# Designing a Minibinder for the Bacterial Protein DinB

## The problem this site poses

The target is the damage-inducible protein DinB from bacteria. Its site sets two demands at once. Greasy and aromatic side chains (Met8, Leu12, Trp49, Phe53, Trp100) want close nonpolar cover, while charged ones (Lys18, Arg28, Arg48, Asp46, Arg117) want partners of opposite charge. A strand edge near Leu113 to Arg117 also offers its backbone for pairing.

Structures and outcomes here are all computed by a model; they are plausible, but nobody has tested them.

Target: MARYNLWMNDKLYALVGKLDDAERKRDRGAFFRSIHGTLNHLLLADRRWMGRFTGDEERFAVRDASGRAIEITSLSQELYADFDDLSRERARTDADILAWVHQIDEQALSGDLTFTRGARC

Starting binder, 68 residues: GKTFRVTPRSFLSRPRPALPFIKDTDDPEEIFRIVEAVAFAMDYNTVRPDDDDDEEVTPEDLEDILLN

Predicted complex (target, then binder):
């Protein structure tokens, strides 16, 4: 299953990489505005889930250039303005997901996280 | 309040239904539509409502779950 994640992201980023930066960042009126904004969102979501699943939210915190954890206030918040930086962090996160899958067992795979709106259960 | 379920298995299986959307193309408009379709599939395949009122997961629900 983690191989599908890596393969999907490789294909998606290769496809997007065909575009120049202006085209990736063009505001298309979508929920996340642009192609680049949408890819930032997908990375944000994955890192948030990895922090929750591993219990190591510090490891998966989004950080600025100084290493300071960035407060995430919006799903559309830009993590990385530079497509190469975004791509690099996407790849790092996919490798972390794959490594995590090698460490967990069937019980962990089936463990529920239940959320009530505005609170974590 | 609305209740949602997520498991490592549901998280890891998200890409499977999204992969058919990814077609090789050079057209920027088509690339955008593909990216948007994948993002929608990934967000909504991870989180499922746990209540019985059949409400869809909204962007506001995702924001609350992911930010809190």
């Amino acid at each position: 299953m983690a191989r599908y994640n890596l393969w999907m992201n490789d294909k998606l980023y290769a496809l997007v990489g065909k575009l120049d930066d202006a085209e990736r960042k063009r505001d298309r009126g979508a929920f996340f505005r642009s192609i680049h904004g949408t890819l930032n969102h997908l990375l944000l979501a994955d890192r948030r889930w990895m922090g929750r699943f591993t219990g190591d939210e510090e490891r998966f915190a989004v950080r600025d250039a100084s290493g300071r954890a960035i407060e995430i206030t919006s799903l559309s918040q830009e993590l990385y303005a530079d497509f190469d930086d975004l791509s690099r962090e996407r790849a790092r996160t996919d490798a972390d997901i794959l490594a995590w899958v090698h460490q967990i067992d069937e019980q962990a795979l089936s463990g529920d996280l239940t959320f009530t709106r505005g609170a974590r259960c | 309040g609305k209740t949602f379920r997520v498991t490592p298995r549901s998280f890891l299986s998200r890409p499977r239904p999204a992969l058919p959307f990814i077609k090789d193309t050079d057209d920027p408009e088509e690339i955008f539509r593909i990216v948007e379709a994948v993002a929608f599939a990934m967000d909504y395949n991870t989180v499922r409502p746990d209540d019985d009122d059949d409400e869809e997961v909204t962007p506001e629900d995702l924001e609350d779950i992911l930010l809190n």

The starting binder is the first template. A mutant replaces it only when it is predicted to bind better.

## Helix 1, helix 2 and the strand edge

Q: Characterise the binding outcome of R16K/E29R.

A: Predicted binding is unchanged, so the template stays. On binder helix 1, Arg16 grazes the target's Tyr4, and Lys16 covers it more fully. On helix 2, Glu29 has salt bridges with the target's Arg26 and Arg28; Arg29 loses both and only skims Arg28. Perhaps the better Tyr4 contact offsets the lost charge pairing.

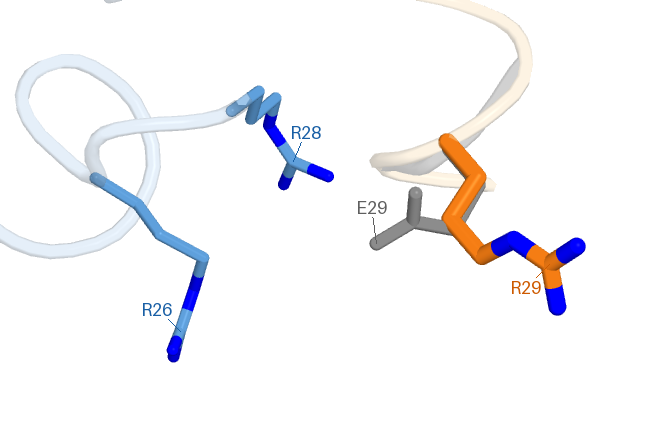
Close-up of E29R with the target's Arg26 and Arg28; the old side chain is gray, the new one orange and the target's residues blue. These views use one predicted model apiece and draw its polar contacts as dashes; the text follows the consensus of the predictions, so the two can differ.

Q: Does K2R/L12M/L19M strengthen the binding of the binder to the target?

A: No, it is expected to stay about the same, and the template is kept. Position 2 pairs with the target's Arg117 through its backbone, before and after. On helix 1, Leu12 touches the target's Met1, Ala2, Trp100 and Val101; Met12 keeps the last two and adds Ile104 and Leu109. Met19 holds Tyr4 and Met8 as Leu19 did. These swaps largely preserve charge or greasiness, which may be why little changes.

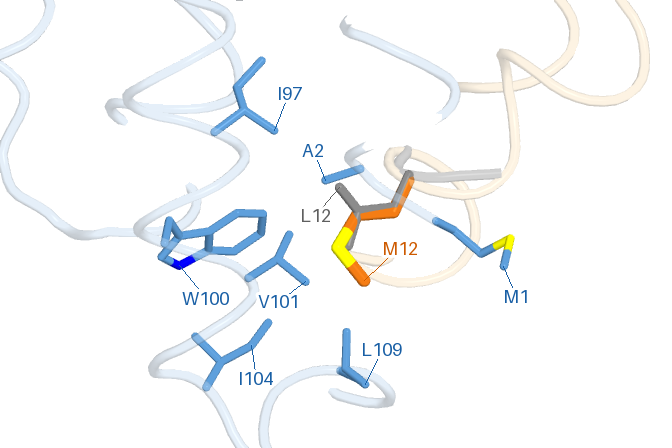
Close-up of L12M with the target's Met1, Ala2, Ile97, Trp100, Val101, Ile104 and Leu109.

Q: Say whether P15I/D64E raises binding.

A: It doesn't; predicted binding is flat and the template stands. On helix 1, Pro15 lies against the target's Tyr4, Asn5 and Met8, and Ile15 gives up Asn5. On helix 3, Glu64 does what Asp64 did, resting on Arg117 and hydrogen-bonding to the backbone of Gly118. The binder's Arg14 gains a hydrogen bond to Asn5, but Leu12, Leu19 and Val38 each lose a contact, so gains and losses may cancel.

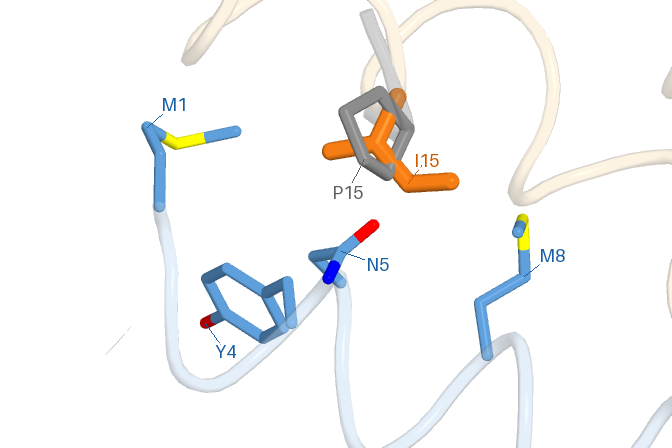
Close-up of P15I with the target's Met1, Tyr4, Asn5 and Met8.

Q: Characterise the binding outcome of I31L/V38T.

A: Unchanged binding is predicted, and the template is not replaced. Both positions are on helix 2. Ile31 nestles against the target's Leu15, Val16 and Leu19; Leu31 misses Val16. Val38 covers Met8 and Leu12, while the more polar Thr38 only brushes Met8 and Leu42. Pro15 also loses its contacts. The small gains, Phe32 to Ser34 and Val35 to Leu39, don't clearly explain why binding holds.

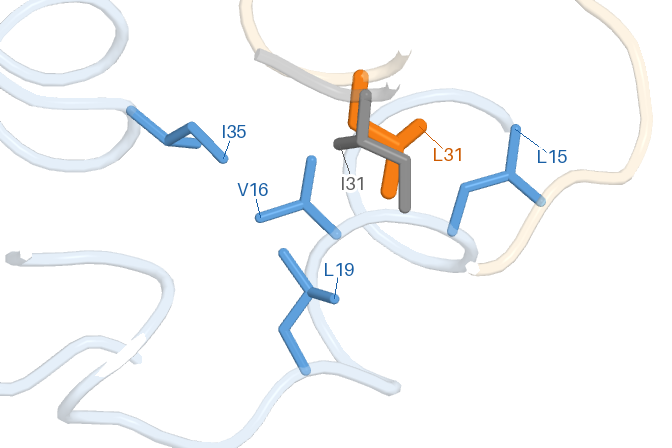
Close-up of I31L with the target's Leu15, Val16, Leu19 and Ile35.

## Across the three helices

Q: Does P15A/F32A/P59M strengthen the binding of the binder to the target?

A: Yes, the model expects stronger binding, and this mutant becomes the template. On helix 1, Ala15 keeps the target's Tyr4 and Met8 but not Asn5, which Arg14 now hydrogen-bonds. On helix 2, Ala32 keeps Arg28 and Ile35 without Phe32's hold on Ala30. On helix 3, Met59 covers Phe31 as Pro59 did. Smaller side chains may let the helices settle closer, but the three mutations can't be credited separately.

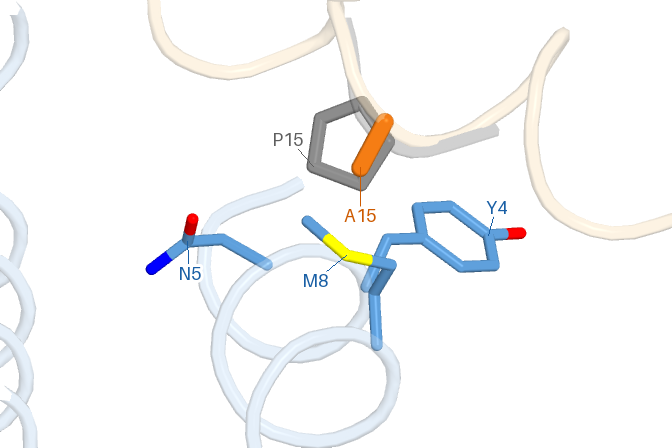
Close-up of P15A with the target's Tyr4, Asn5 and Met8.

Q: Say whether K23R/E60H raises binding.

A: It doesn't; binding is predicted to be flat, and the template remains. In the loop after helix 1, Lys23 and Arg23 both just graze the target's Leu15. On helix 3, Glu60 and His60 do the same to Arg117. Asp64 loses its hydrogen bond to the Gly118 backbone. Such slight contacts probably leave little to gain or lose.

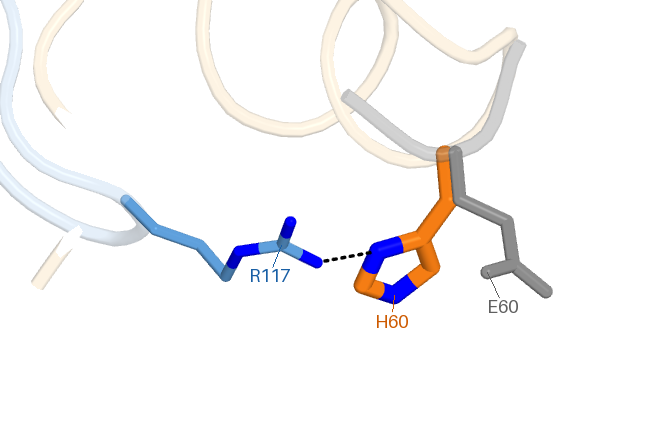
Close-up of E60H with the target's Arg117.

Q: Characterise the binding outcome of L19Y/D26L.

A: Binding is predicted to be unchanged, and the template stays. On helix 1, Leu19 meets the target's Tyr4, Trp7 and Met8; Tyr19 trades Tyr4 for Lys11. In the loop before helix 2, Asp26 has a salt bridge with Lys18, whereas Leu26 merely rests on it, and Thr25 loses its backbone hydrogen bond there. New contacts from Ala15, Val35 and Glu36 may make up the difference.

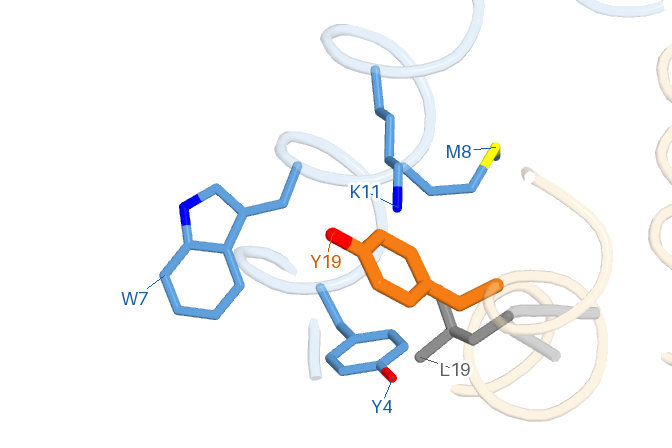
Close-up of L19Y with the target's Tyr4, Trp7, Met8 and Lys11.

## The greasy groove and Trp49

Q: Does L12M/M42V strengthen the binding of the binder to the target?

A: Yes, it is predicted to, and this mutant is the new template. On helix 1, Met12 keeps the target's Val101 but leaves Trp100. On helix 2, Val42 covers Met8 and Leu42 just as Met42 did. Ala15 regains Asn5, while Arg9 loses its backbone pairing with Leu109. These contacts don't explain the gain, and the two mutations came together.

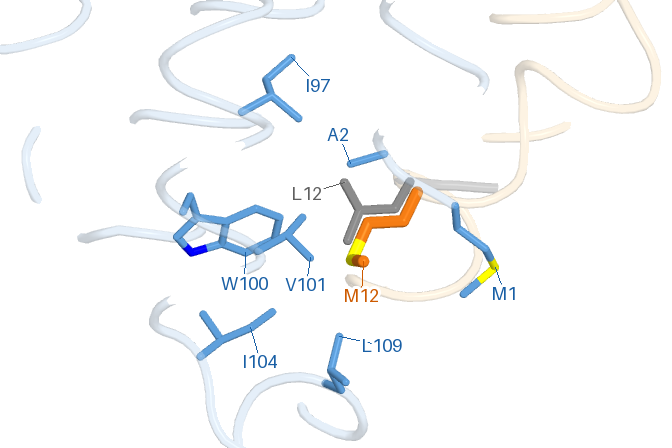
Close-up of L12M with the target's Met1, Ala2, Ile97, Trp100, Val101, Ile104 and Leu109.

Q: Say whether R14Q/A18S raises binding.

A: It doesn't; it is predicted to lower it, so the template is kept. On helix 1, Arg14 has a salt bridge with the target's Asp46 and a hydrogen bond to Asn5, though it sits near the like-charged Arg90. Gln14 keeps only a hydrogen bond to Asp46. Ser18 skims Met8 as Ala18 did. Losing the positive charge opposite Asp46 is the likelier cause, but A18S isn't ruled out.

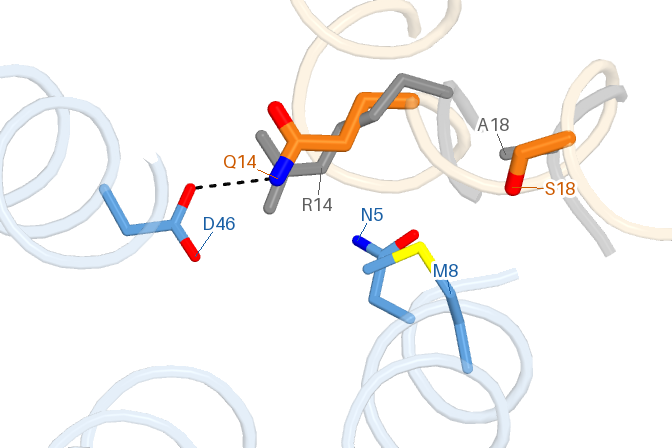
Close-up of R14Q and A18S with the target's Asn5, Met8 and Asp46.

Q: Characterise the binding outcome of L19M/E60D.

A: Improved binding is predicted, and the template moves to this mutant. On helix 1, Met19 keeps the target's Trp7, Met8 and Lys11 but drops Tyr4. On helix 3, Glu60 has a salt bridge with Arg117 that the shorter Asp60 doesn't hold. Phe4 gains Phe115 and Glu36 gains Ala30. Those additions may help, but the contacts don't settle the matter or divide the credit.

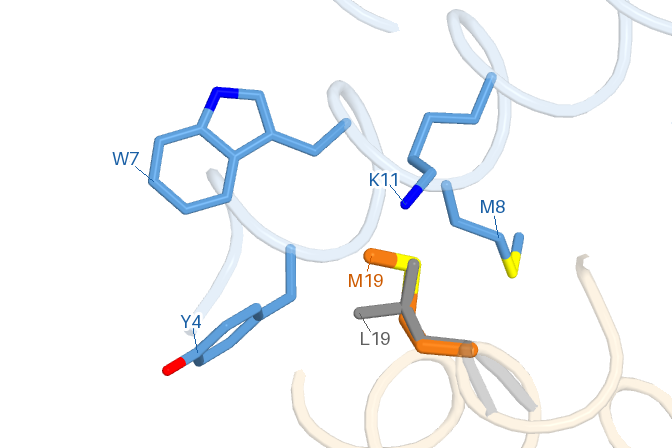
Close-up of L19M with the target's Tyr4, Trp7, Met8 and Lys11.

Q: Does T46N strengthen the binding of the binder to the target?

A: No, binding is predicted to get far weaker, and the template stays. Thr46, at the end of helix 2, lies against the target's Trp49, and so does Asn46. The only listed loss is Phe4's contact with Phe115, which hardly accounts for so large a drop. Asn lacks Thr's methyl group and is more polar, which may suit the Trp49 ring less well.

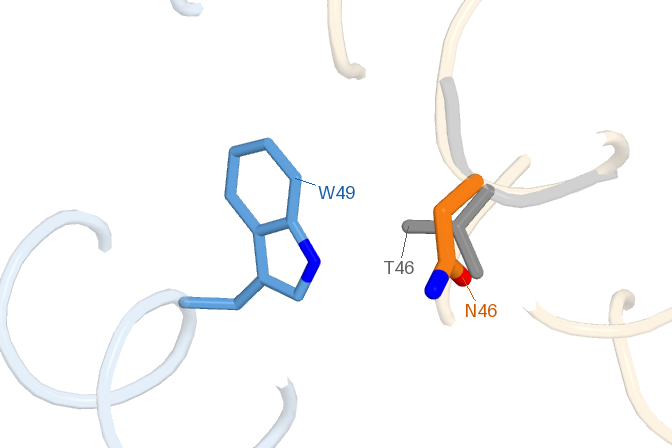
Close-up of T46N with the target's Trp49.

## The Arg117 edge and the Met8 surface

Q: Say whether D64E/N68S raises binding.

A: It doesn't; predicted binding is flat, and the template is unchanged. On helix 3, Asp64 rests on the target's Arg117; Glu64 adds a salt bridge to it and a hydrogen bond to the Gly118 backbone. At the chain's end, Ser68 hydrogen-bonds to Arg52, where Asn68 only grazed Arg48 and Arg52. Polar groups must give up water to pair, which may cancel the benefit.

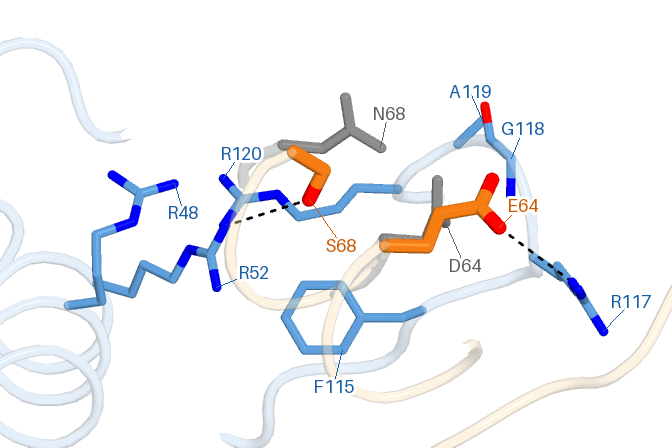
Close-up of N68S and D64E with the target's Arg48, Arg52, Phe115, Arg117, Gly118, Ala119 and Arg120.

Q: Characterise the binding outcome of A15P.

A: Impaired binding is predicted, so the template keeps Ala15. On helix 1, Pro15 touches the same target residues as Ala15: Tyr4, Asn5 and Met8. Ile22 loses Lys11, while Arg9 regains its backbone pairing with Leu109. Since the direct contacts match, proline's stiffer backbone may be the cost.

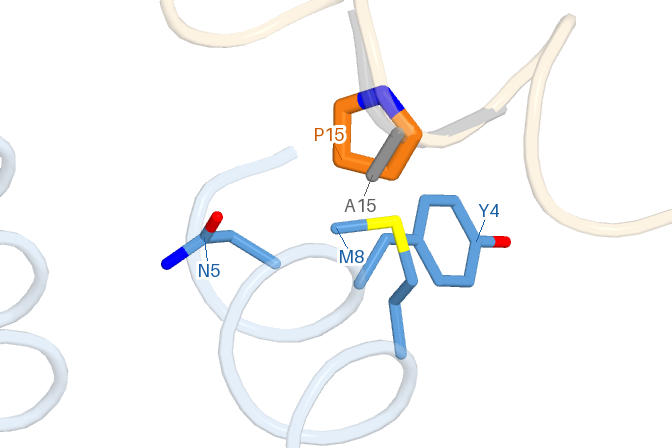
Close-up of A15P with the target's Tyr4, Asn5 and Met8.

Q: Does M19L/A32F/V42M strengthen the binding of the binder to the target?

A: No, the model expects much weaker binding, and the template stands. Leu19, on helix 1, regains the target's Tyr4. On helix 2, Phe32 regains Ala30, and Met42 matches Val42 on Met8 and Leu42. Nearby, though, Glu36 loses Ala30 and its hydrogen bond to the Phe31 backbone, and Phe40 loses Phe31. The bulk of Phe32 may disturb these neighbours, but the three mutations aren't separated.

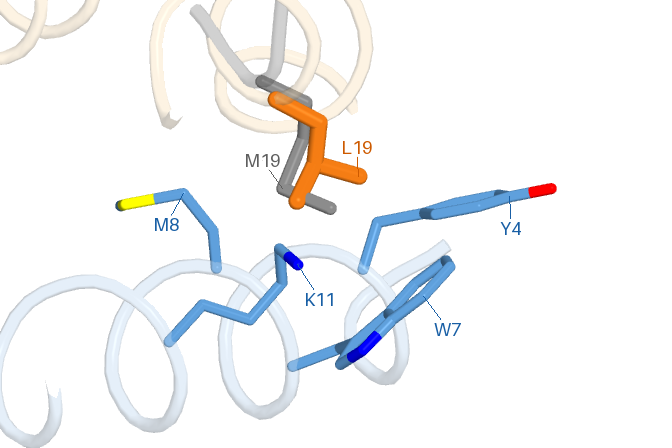
Close-up of M19L with the target's Tyr4, Trp7, Met8 and Lys11.

Q: Say whether V42Y raises binding.

A: It doesn't; it is predicted to lower it, and the template keeps Val42. On helix 2, Tyr42 still covers the target's Met8 and Leu42 and adds a hydrogen bond to Asn9. Ala15 loses Asn5. The large ring may fit poorly where the small Val42 sat, at a cost the new hydrogen bond doesn't repay.

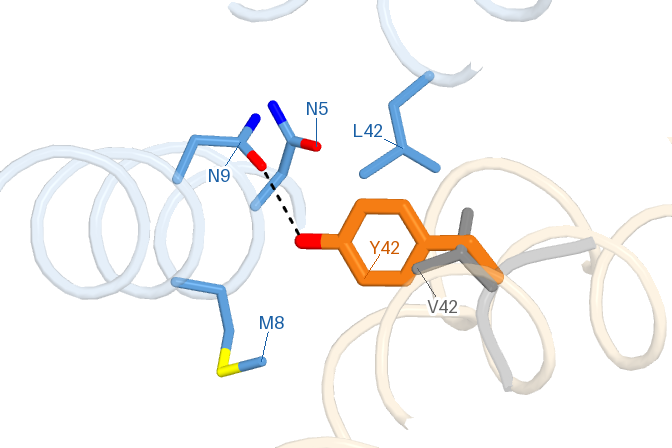
Close-up of V42Y with the target's Asn5, Met8, Asn9 and Leu42.

Q: Characterise the binding outcome of D64Q.

A: Improved binding is predicted, and this mutant becomes the template. On helix 3, Asp64 rests on the target's Arg117, while the neutral Gln64 has no lasting contact. Glu55 now forms a salt bridge with Arg117, and Asn68 a backbone hydrogen bond to Arg48, though Phe4 loses Phe115. With Glu55 and Asp61 both near Arg117, a charge at 64 may be dispensable.

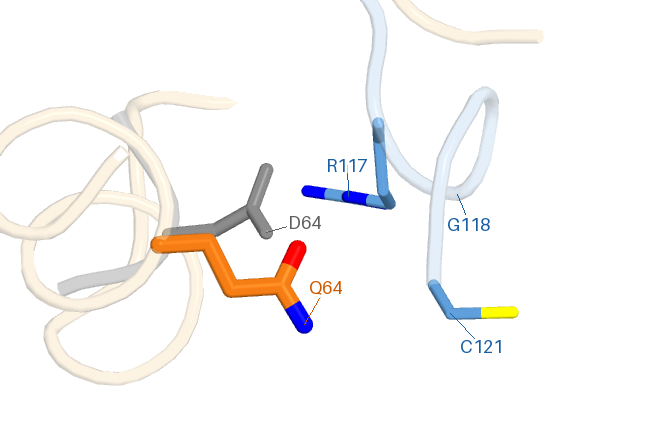
Close-up of D64Q with the target's Arg117, Gly118 and Cys121.

## The whole interface

The D64Q mutant is the best design overall, predicted to bind far better than the starting binder. It carries L12M, P15A, L19M, F32A, M42V, P59M, E60D and D64Q.

Final binder: GKTFRVTPRSFMSRARPAMPFIKDTDDPEEIARIVEAVAFAVDYNTVRPDDDDDEEVTMDDLEQILLN

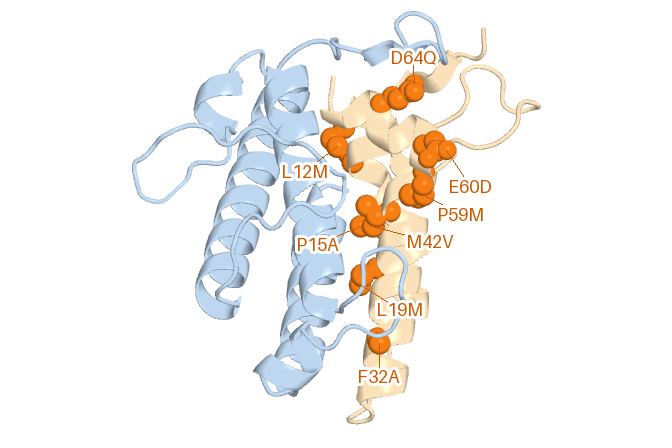
The whole final complex, with the target pale blue, the binder pale orange and the side chains that differ from the start shown as orange spheres.

## What this target wants from a binder

The predictions favor a greasy core with charges placed around it. In the final model, the binder's Phe11 fills a pocket lined by the target's Trp49, Met50, Phe53, Ile97 and Trp100, while Val6, Ile65 and Leu66 also cover Trp49. None of these four was varied, so their importance is inferred from contacts alone. Lys2, Phe4 and Val6 pair with the strand edge through their backbones.

Single mutations give the firmest lessons: keep Thr at 46 against Trp49, prefer Ala to Pro at 15 beside Tyr4 and Met8, and prefer Val to Tyr at 42. Arg14 looks worth keeping opposite Asp46. Met at 12 and 19 and Ala at 32 appear in improved mutants, but always alongside other mutations, so their own worth is uncertain.

Around Arg117, acids at 55 and 61 seem useful, yet position 64 does better with neutral Gln than with Asp, and Glu there brings no predicted gain. What to avoid, then, is bulk or extra polarity where helix 2 meets the greasy surface, and the assumption that one more hydrogen bond or salt bridge must help.